The target was the bacterial ubiquinone biosynthesis O-methyltransferase.

Target sequence: MNFLNYKTIDYPDIIIDETPIAETFDIILAEQVWEHLKYPRRGAVNCLKMLNPGGYLMITTPFLVRRHPHPTDCTRWTDEGLKYFLEDAGFPLENISVGSWGNLGAVISNLTQWVEYDRSHNAVHPLTNDPLFPIAVWALAKKA

Starting nanobody (VHH) binder, numbered sequentially like the target: EVQLVESGGGLVQAGGSLRLSCVASGIDVGETFMAWYRQPPGNERDWVATIFKDLTFYADSVKGRFTVSRDNAKNTLYLQMNSLEPEDTATYYCWDFKSQIWGQGTLVTVSS

Predicted structure:
Amino acid sequence: MNFLNYKTIDYPDIIIDETPIAETFDIILAEQVWEHLKYPRRGAVNCLKMLNPGGYLMITTPFLVRRHPHPTDCTRWTDEGLKYFLEDAGFPLENISVGSWGNLGAVISNLTQWVEYDRSHNAVHPLTNDPLFPIAVWALAKKA
Amino acid sequence: EVQLVESGGGLVQAGGSLRLSCVASGIDVGETFMAWYRQPPGNERDWVATIFKDLTFYADSVKGRFTVSRDNAKNTLYLQMNSLEPEDTATYYCWDFKSQIWGQGTLVTVSS
């Protein structure tokens, strides 16, 4: 029976740019990890190695929010930038889709005060999207 | 405006079944990565199941008992829960990867 493997990566519990996991997976989800990595290209190469053929790396990472070191805050990408970053790491360009989420109101709120993302509630999360004002970007990248 | 609305929760005896629904607007459930999570009383939110394209993935604790599916015509995500156990008692949430929006949740209580 096909038994598909799924892994979430949480910073700092798993520091993917330093220590790849020996197992391989069909889905790797890395939410709000990438801005903290000192060496994000190493992280992306490690994730590619940790995927079974045809598997997916799924990323979210902030763009238009204030710095939030924990203890580092190193890199921000536009969605377009994230696409070419993943291609450079070894994902075929045709296998990468990207996008963004946010609006001007959400950007302003995060610049004037830190509004902690609360996975339990959407009270401070934007319910409409304006791609000119992303608070976060996402990518779905398939290994060949 | 993106909105996710869960329903179908309720009280059920151990061994019973429920089907949860998540009706979406502002997104296309057929074009995104969606998941079910659950939050047991007094505990953190745990991943339950994920659907993406034709692929489905399940937490070890629910494999063989739960099935995630969708109906693109109704723009609805489903979680079929069979052989329910008291440990399945939780508020169940659907979640959309692209918007990172959660539904408001639907409570499932499994009694002995």
């Amino acid at each position: 029976m096909n038994f598909l493997n799924y892994k979430t990566i949480d910073y700092p519990d798993i520091i993917i740019d330093e220590t790849p996991i020996a197992e391989t997976f069909d889905i790797i989800l890395a939410e709000q990890v990438w801005e903290h990595l000192k060496y994000p290209r190493r992280g992306a190469v490690n994730c590619l190695k940790m995927l079974n053929p045809g598997g997916y790396l799924m990323i979210t990472t902030p763009f238009l929010v204030r710095r939030h070191p924990h203890p580092t805050d190193c890199t921000r990408w536009t969605d377009e930038g994230l696409k070419y970053f993943l291609e450079d790491a070894g994902f075929p360009l045709e296998n990468i889709s990207v996008g963004s989420w946010g609006n001007l109101g959400a950007v302003i709120s995060n610049l004037t005060q830190w509004v902690e993302y609360d996975r339990s509630h959407n009270a401070v999360h934007p319910l409409t999207n304006d791609p000119l004002f992303p608070i976060a970007v996402w990518a779905l990248a398939k290994k060949a | 405006e993106v909105q996710l609305v869960e329903s179908g929760g309720g009280l059920v005896q151990a061994g019973g079944s429920l089907r949860l629904s998540c009706v979406a607007s502002g997104i296309d459930v057929g074009e995104t990565f969606m998941a079910w999570y659950r939050q047991p009383p007094g505990n953190e939110r745990d991943w339950v199941a994920t659907i993406f394209k034709d692929l489905t993935f399940y937490a070890d604790s629910v494999k063989g008992r739960f099935t995630v599916s969708r109906d693109n015509a109704k723009n609805t995500l489903y979680l079929q829960m069979n052989s329910l156990e008291p440990e399945d008692t939780a508020t169940y949430y659907c979640w959309d990867f692209k918007s990172q929006i959660w539904g408001q949740g639907t409570l499932v209580t499994v009694s002995s």

All structures and binding outcomes described here were computed, not measured.

## Design 1: positions 56 and 99

The starting binder was edited from T to P at position 56 in CDR2 and from S to N at position 99 in CDR3. Predicted affinity fell sharply. Binder T56 had made no lasting contact, whereas S99 had rested against target W101 and hydrogen-bonded through its backbone to target H125. The variant could not be placed reliably, so neither edit could be singled out, and both were dropped.

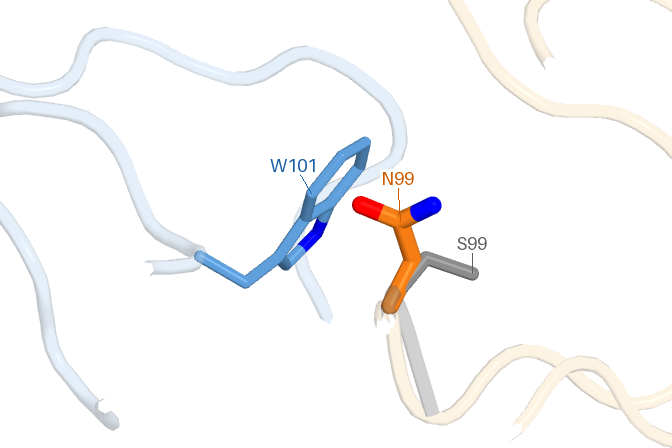
S to N at position 99, overlaid on the earlier pose, with the old side chain gray, the new one orange and target W101 blue. These views use one predicted model apiece and draw its polar contacts as dashes; the text counts only contacts that most of the models share.

## Design 2: positions 55 and 98

With L to D at position 55 in CDR2 and K to Q at position 98 in CDR3, the modelled interaction got stronger. Binder L55 had touched target L4, whereas D55 formed a salt bridge with target K142 and both packed against and hydrogen-bonded to target Y56. Binder Q98 lay against target W138, as the lysine had.

The binder also shifted, gaining a hydrogen bond from its Y37 to target Y6 while its V2 lost contact with target W101 and L127. The new charge pair plausibly helped, although the edits were not separated. Both were carried forward in what became the best design so far.

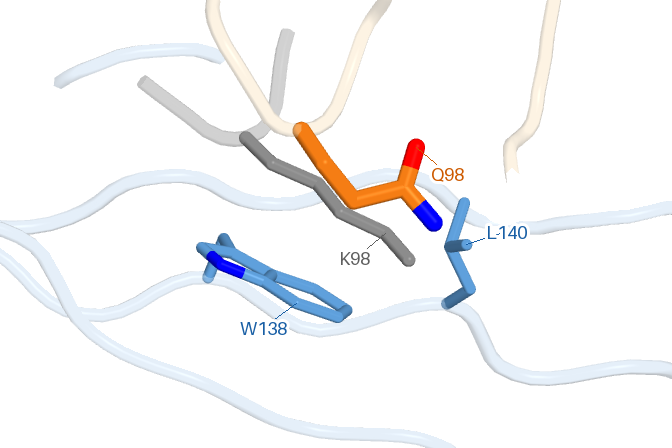
K to Q at position 98, beside target W138 and L140.

## Design 3: positions 55 and 100

Combining D to N at position 55 with Q to G at position 100 in CDR3 scored far below the best design so far. The edits removed the charge that had paired with target K142 and the side chain that, in design 2, had hydrogen-bonded to target E31. Either loss could have mattered, but no dependable pose emerged.

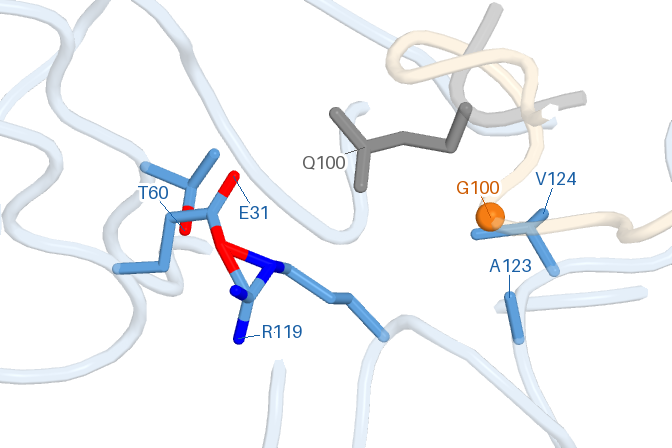
Q to G at position 100, with target E31, T60 and R119.

## Design 4: position 100

Made alone, Q to G at position 100 lowered predicted affinity. The hydrogen bond to target E31 disappeared, and glycine only grazed target R119 and S120. Glycine may also have loosened the loop. The decline was smaller than in design 3, suggesting that the edit at position 55 had added to the damage there.

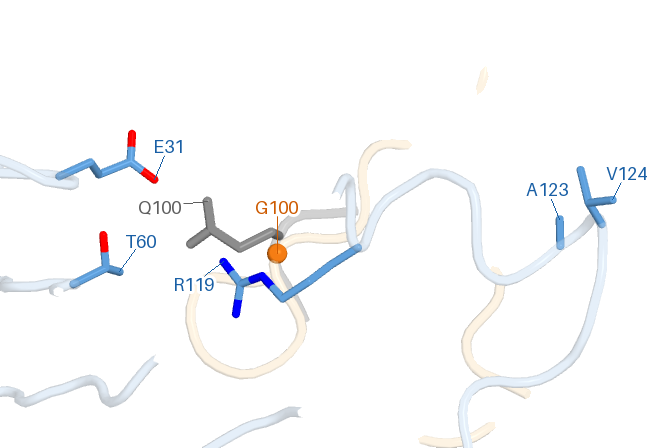
Q to G at position 100, near target E31, R119 and A123.

## Design 5: positions 52 and 57

Two CDR2 edits, F to K at position 52 and F to L at position 57, sent computed binding down. Binder K52 still touched target Y56 and L140, and binder L57 still met target D26, I27 and Y56. Elsewhere, binder D60 gained hydrogen bonds to target N5, and binder T50 lost contact with target I27. These contacts did not clearly explain the result, though aromatic rings may have covered this largely nonpolar patch better.

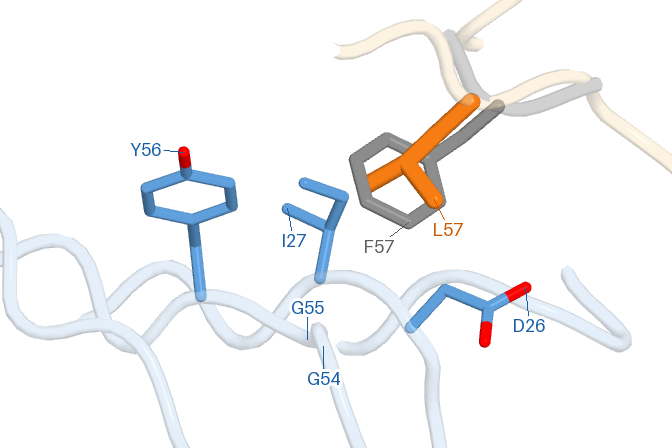
F to L at position 57, with target D26, I27 and Y56.

## Design 6: position 33

The CDR1 edit F to L at position 33 was predicted to be advantageous. Leucine kept the contacts with target M58 and L140 and gave up the one with target Y56. Binder V2 regained its packing against target W101 and its backbone hydrogen bond with target L127, while binder F97 reached target I59. A smaller hydrophobic side chain may have let the surrounding interface settle more closely. The edit joined D55 and Q98 in the best design so far.

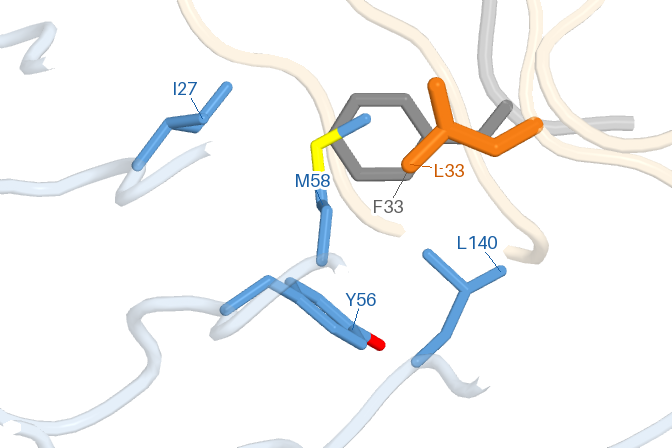
F to L at position 33, among target I27, Y56, M58 and L140.

## Design 7: positions 52 and 99

After F to L at position 52 and S to D at position 99, the modelled interaction got weaker. Binder L52 retained target Y56 but no longer reached L140. Binder D99 formed a salt bridge with target R119 in place of the serine's contacts with target W101 and H125, and binder E1 and V2 lost their hold on target L127. The new charge pair apparently did not make up for these losses.

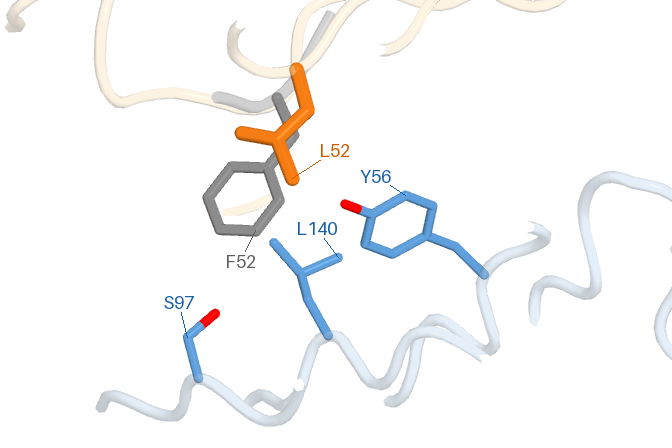
F to L at position 52, with target Y56, S97 and L140.

## Design 8: position 55

On its own, D to N at position 55 caused a large fall in predicted affinity. Aspartate had engaged target Y56 and K142, but asparagine found no stable partner. The binder moved, separating its L33 from target L140 and its Y37 from target Y6. Because the two side chains are similar in size, the negative charge was probably what had secured this loop.

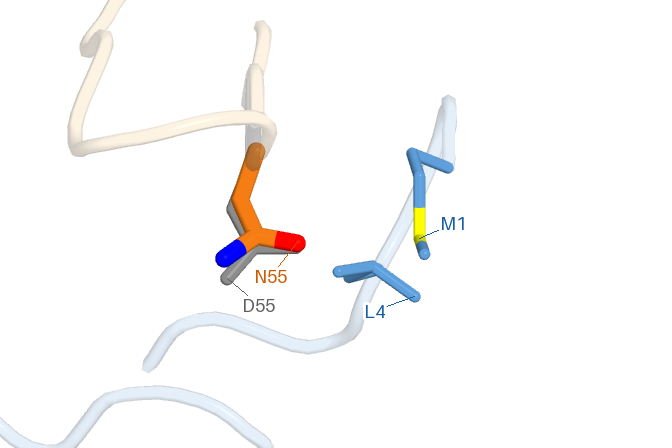
D to N at position 55, with the earlier binder overlaid on the new pose near target M1 and L4.

## Design 9: positions 55 and 99

A design carrying D to W at position 55 and S to T at position 99 scored far below the best design so far. Tryptophan lay against target D26, I27 and Y56, but lacked the salt bridge to K142 and the hydrogen bond to Y56. Binder T99 kept target W101 while losing the backbone hydrogen bond to target H125. The pose shifted, with the same losses at binder L33 and Y37 as in design 8, again consistent with a need for charge at position 55.

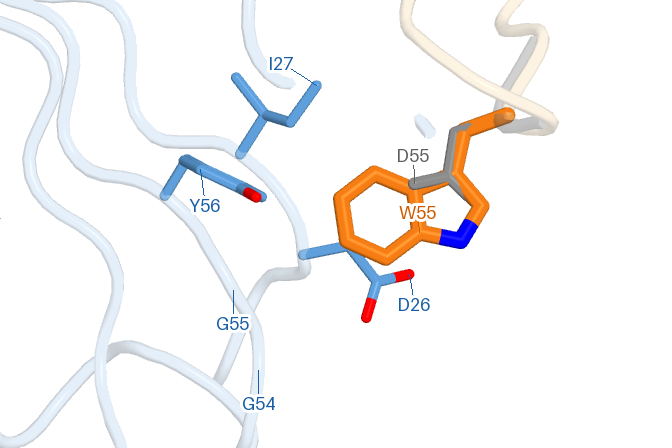
D to W at position 55, with the earlier binder superimposed on the new pose beside target D26, I27 and Y56.

## Design 10: position 98

Changing Q to E at position 98 made computed binding go down. Both side chains touched target W138, but binder V2 and I101 lost their respective hydrogen bond and packing with target L127. Glutamate has nearly the shape of glutamine, so its charge may have been less suited to lying beside the tryptophan ring.

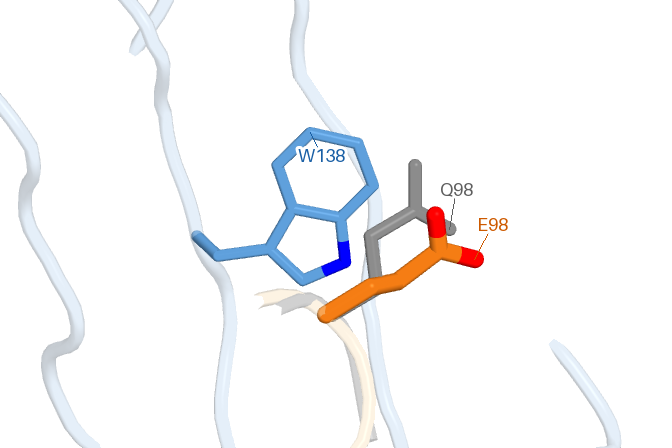
Q to E at position 98, next to target W138.

## Design 11: position 52

The single edit F to L at position 52 was predicted to be severely damaging. Phenylalanine had spanned target Y56 and L140, and the leucine variant had no reliable placement, possibly because it could not cover both. Design 7 had contained the same edit with a milder decline, suggesting that binder D99 had partly compensated there.

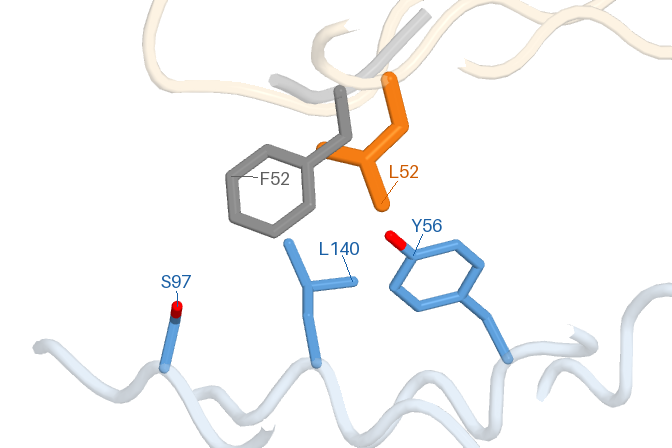
F to L at position 52, alongside target Y56, S97 and L140.

## Design 12: positions 52 and 97

With F to P at position 52 and F to W at position 97 in CDR3, predicted affinity fell steeply. Proline kept target Y56 but lost L140. Tryptophan preserved most of the contacts of binder F97, lost target L29, and added target A139 and hydrogen bonds to target E31 and Y117. Binder Y37 and W95 came away from target Y6 and M58, respectively. Given the sensitivity of position 52, the effect of the larger ring at position 97 remained unresolved.

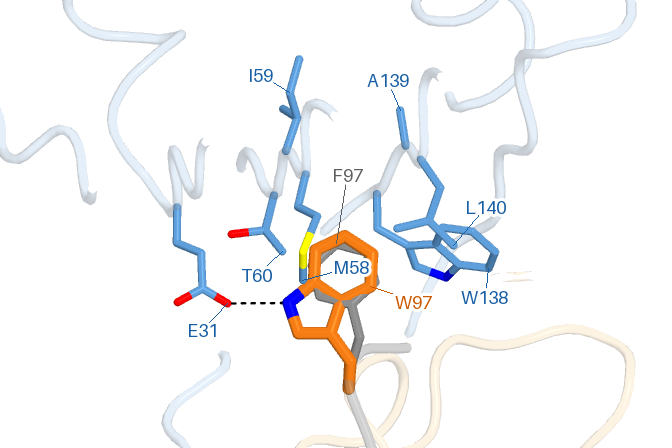
F to W at position 97, with target E31, M58, W138 and L140.

## Design 13: position 100

The edit Q to G at position 100 was repeated, now in the binder carrying L33, and the modelled interaction got much weaker. The hydrogen bond to target E31 was again lost, and glycine merely brushed target Y117. Binder V2 and I101 also lost interactions with target L127, suggesting that glutamine had helped hold the neighbouring interface in place.

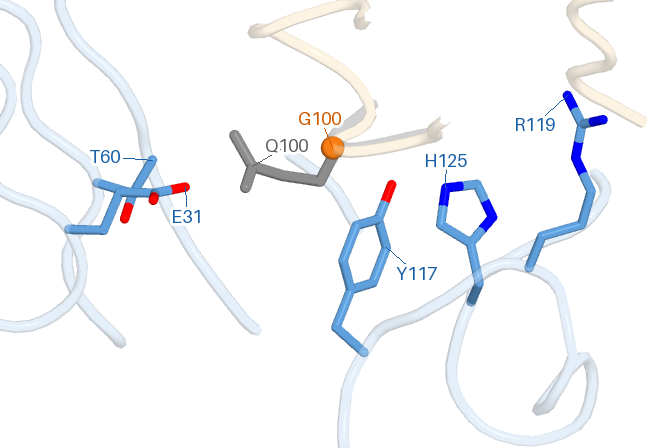
Q to G at position 100, among target E31, Y117, R119 and H125.

## Design 14: positions 97 and 98

Pairing F to Q at position 97 with Q to S at position 98 drove computed binding far down. Binder F97 had nestled among target L29, M58, I59, T60, W138 and L140, with binder Q98 also against W138. A polar amide probably suited that mostly hydrophobic surface poorly, but no trustworthy pose was obtained and the serine could also have contributed.

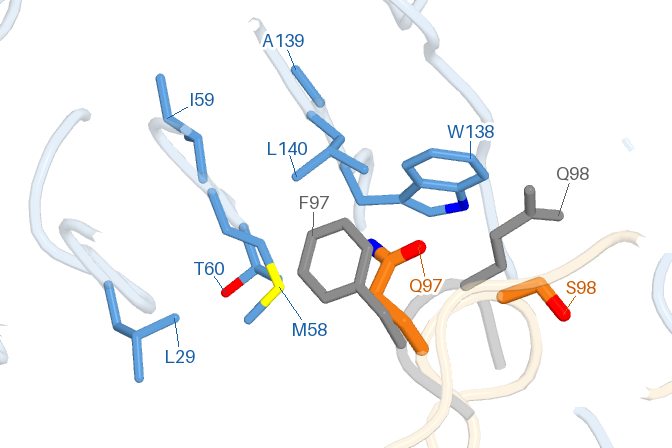
F to Q at position 97 and Q to S at position 98, with target L29, M58, W138 and L140.

## Design 15: positions 55 and 97

Together, D to S at position 55 and F to V at position 97 were predicted to be highly damaging. Serine lacked the charge that had paired with target K142, and valine offered much less surface to the patch around target M58 and W138. The binding geometry was too uncertain to confirm either explanation.

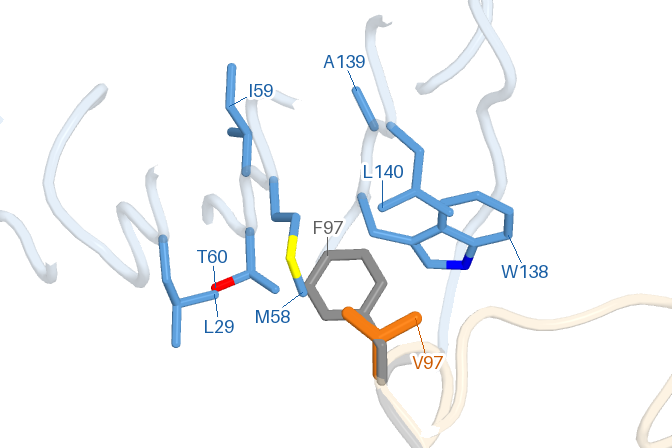
F to V at position 97, overlaid on the earlier pose among target L29, M58, W138 and L140.

## What the predictions favored

Design 6 was the best overall and scored far above the starting binder. It carried F to L at position 33, L to D at position 55 and K to Q at position 98, and its interface was predicted with confidence.

Final sequence: EVQLVESGGGLVQAGGSLRLSCVASGIDVGETLMAWYRQPPGNERDWVATIFKDDTFYADSVKGRFTVSRDNAKNTLYLQMNSLEPEDTATYYCWDFQSQIWGQGTLVTVSS

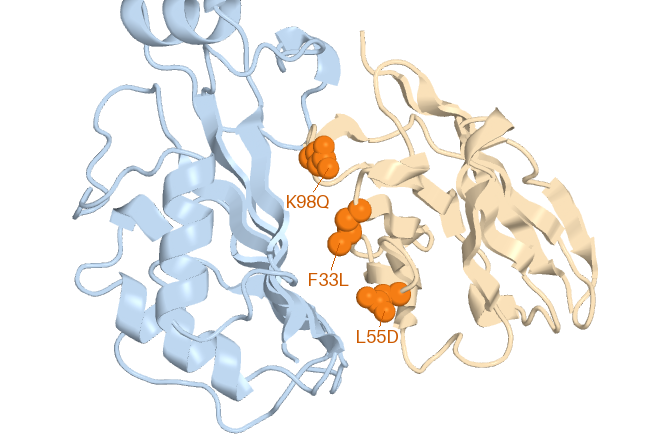
The final complex, with the target pale blue, the binder pale orange and side chains differing from the start as orange spheres.

The predictions favored hydrophobic cover for the target strands bearing Y56, M58, W138 and L140, supplied by phenylalanine at binder positions 52 and 97 and the smaller leucine at 33. Binder F57 extended that cover, although positions 57 and 97 were edited only in combinations. Around this core, they favored aspartate at binder position 55 for target K142 and Y56, glutamine at 100 for target E31, and neutral glutamine over glutamate at 98. Binder S99 supplied a backbone hydrogen bond to target H125, but was never edited alone. The clearest edits to avoid, by predicted affinity, were those removing the charge at 55, the aromatic ring at 52 or the hydrogen-bonding side chain at 100.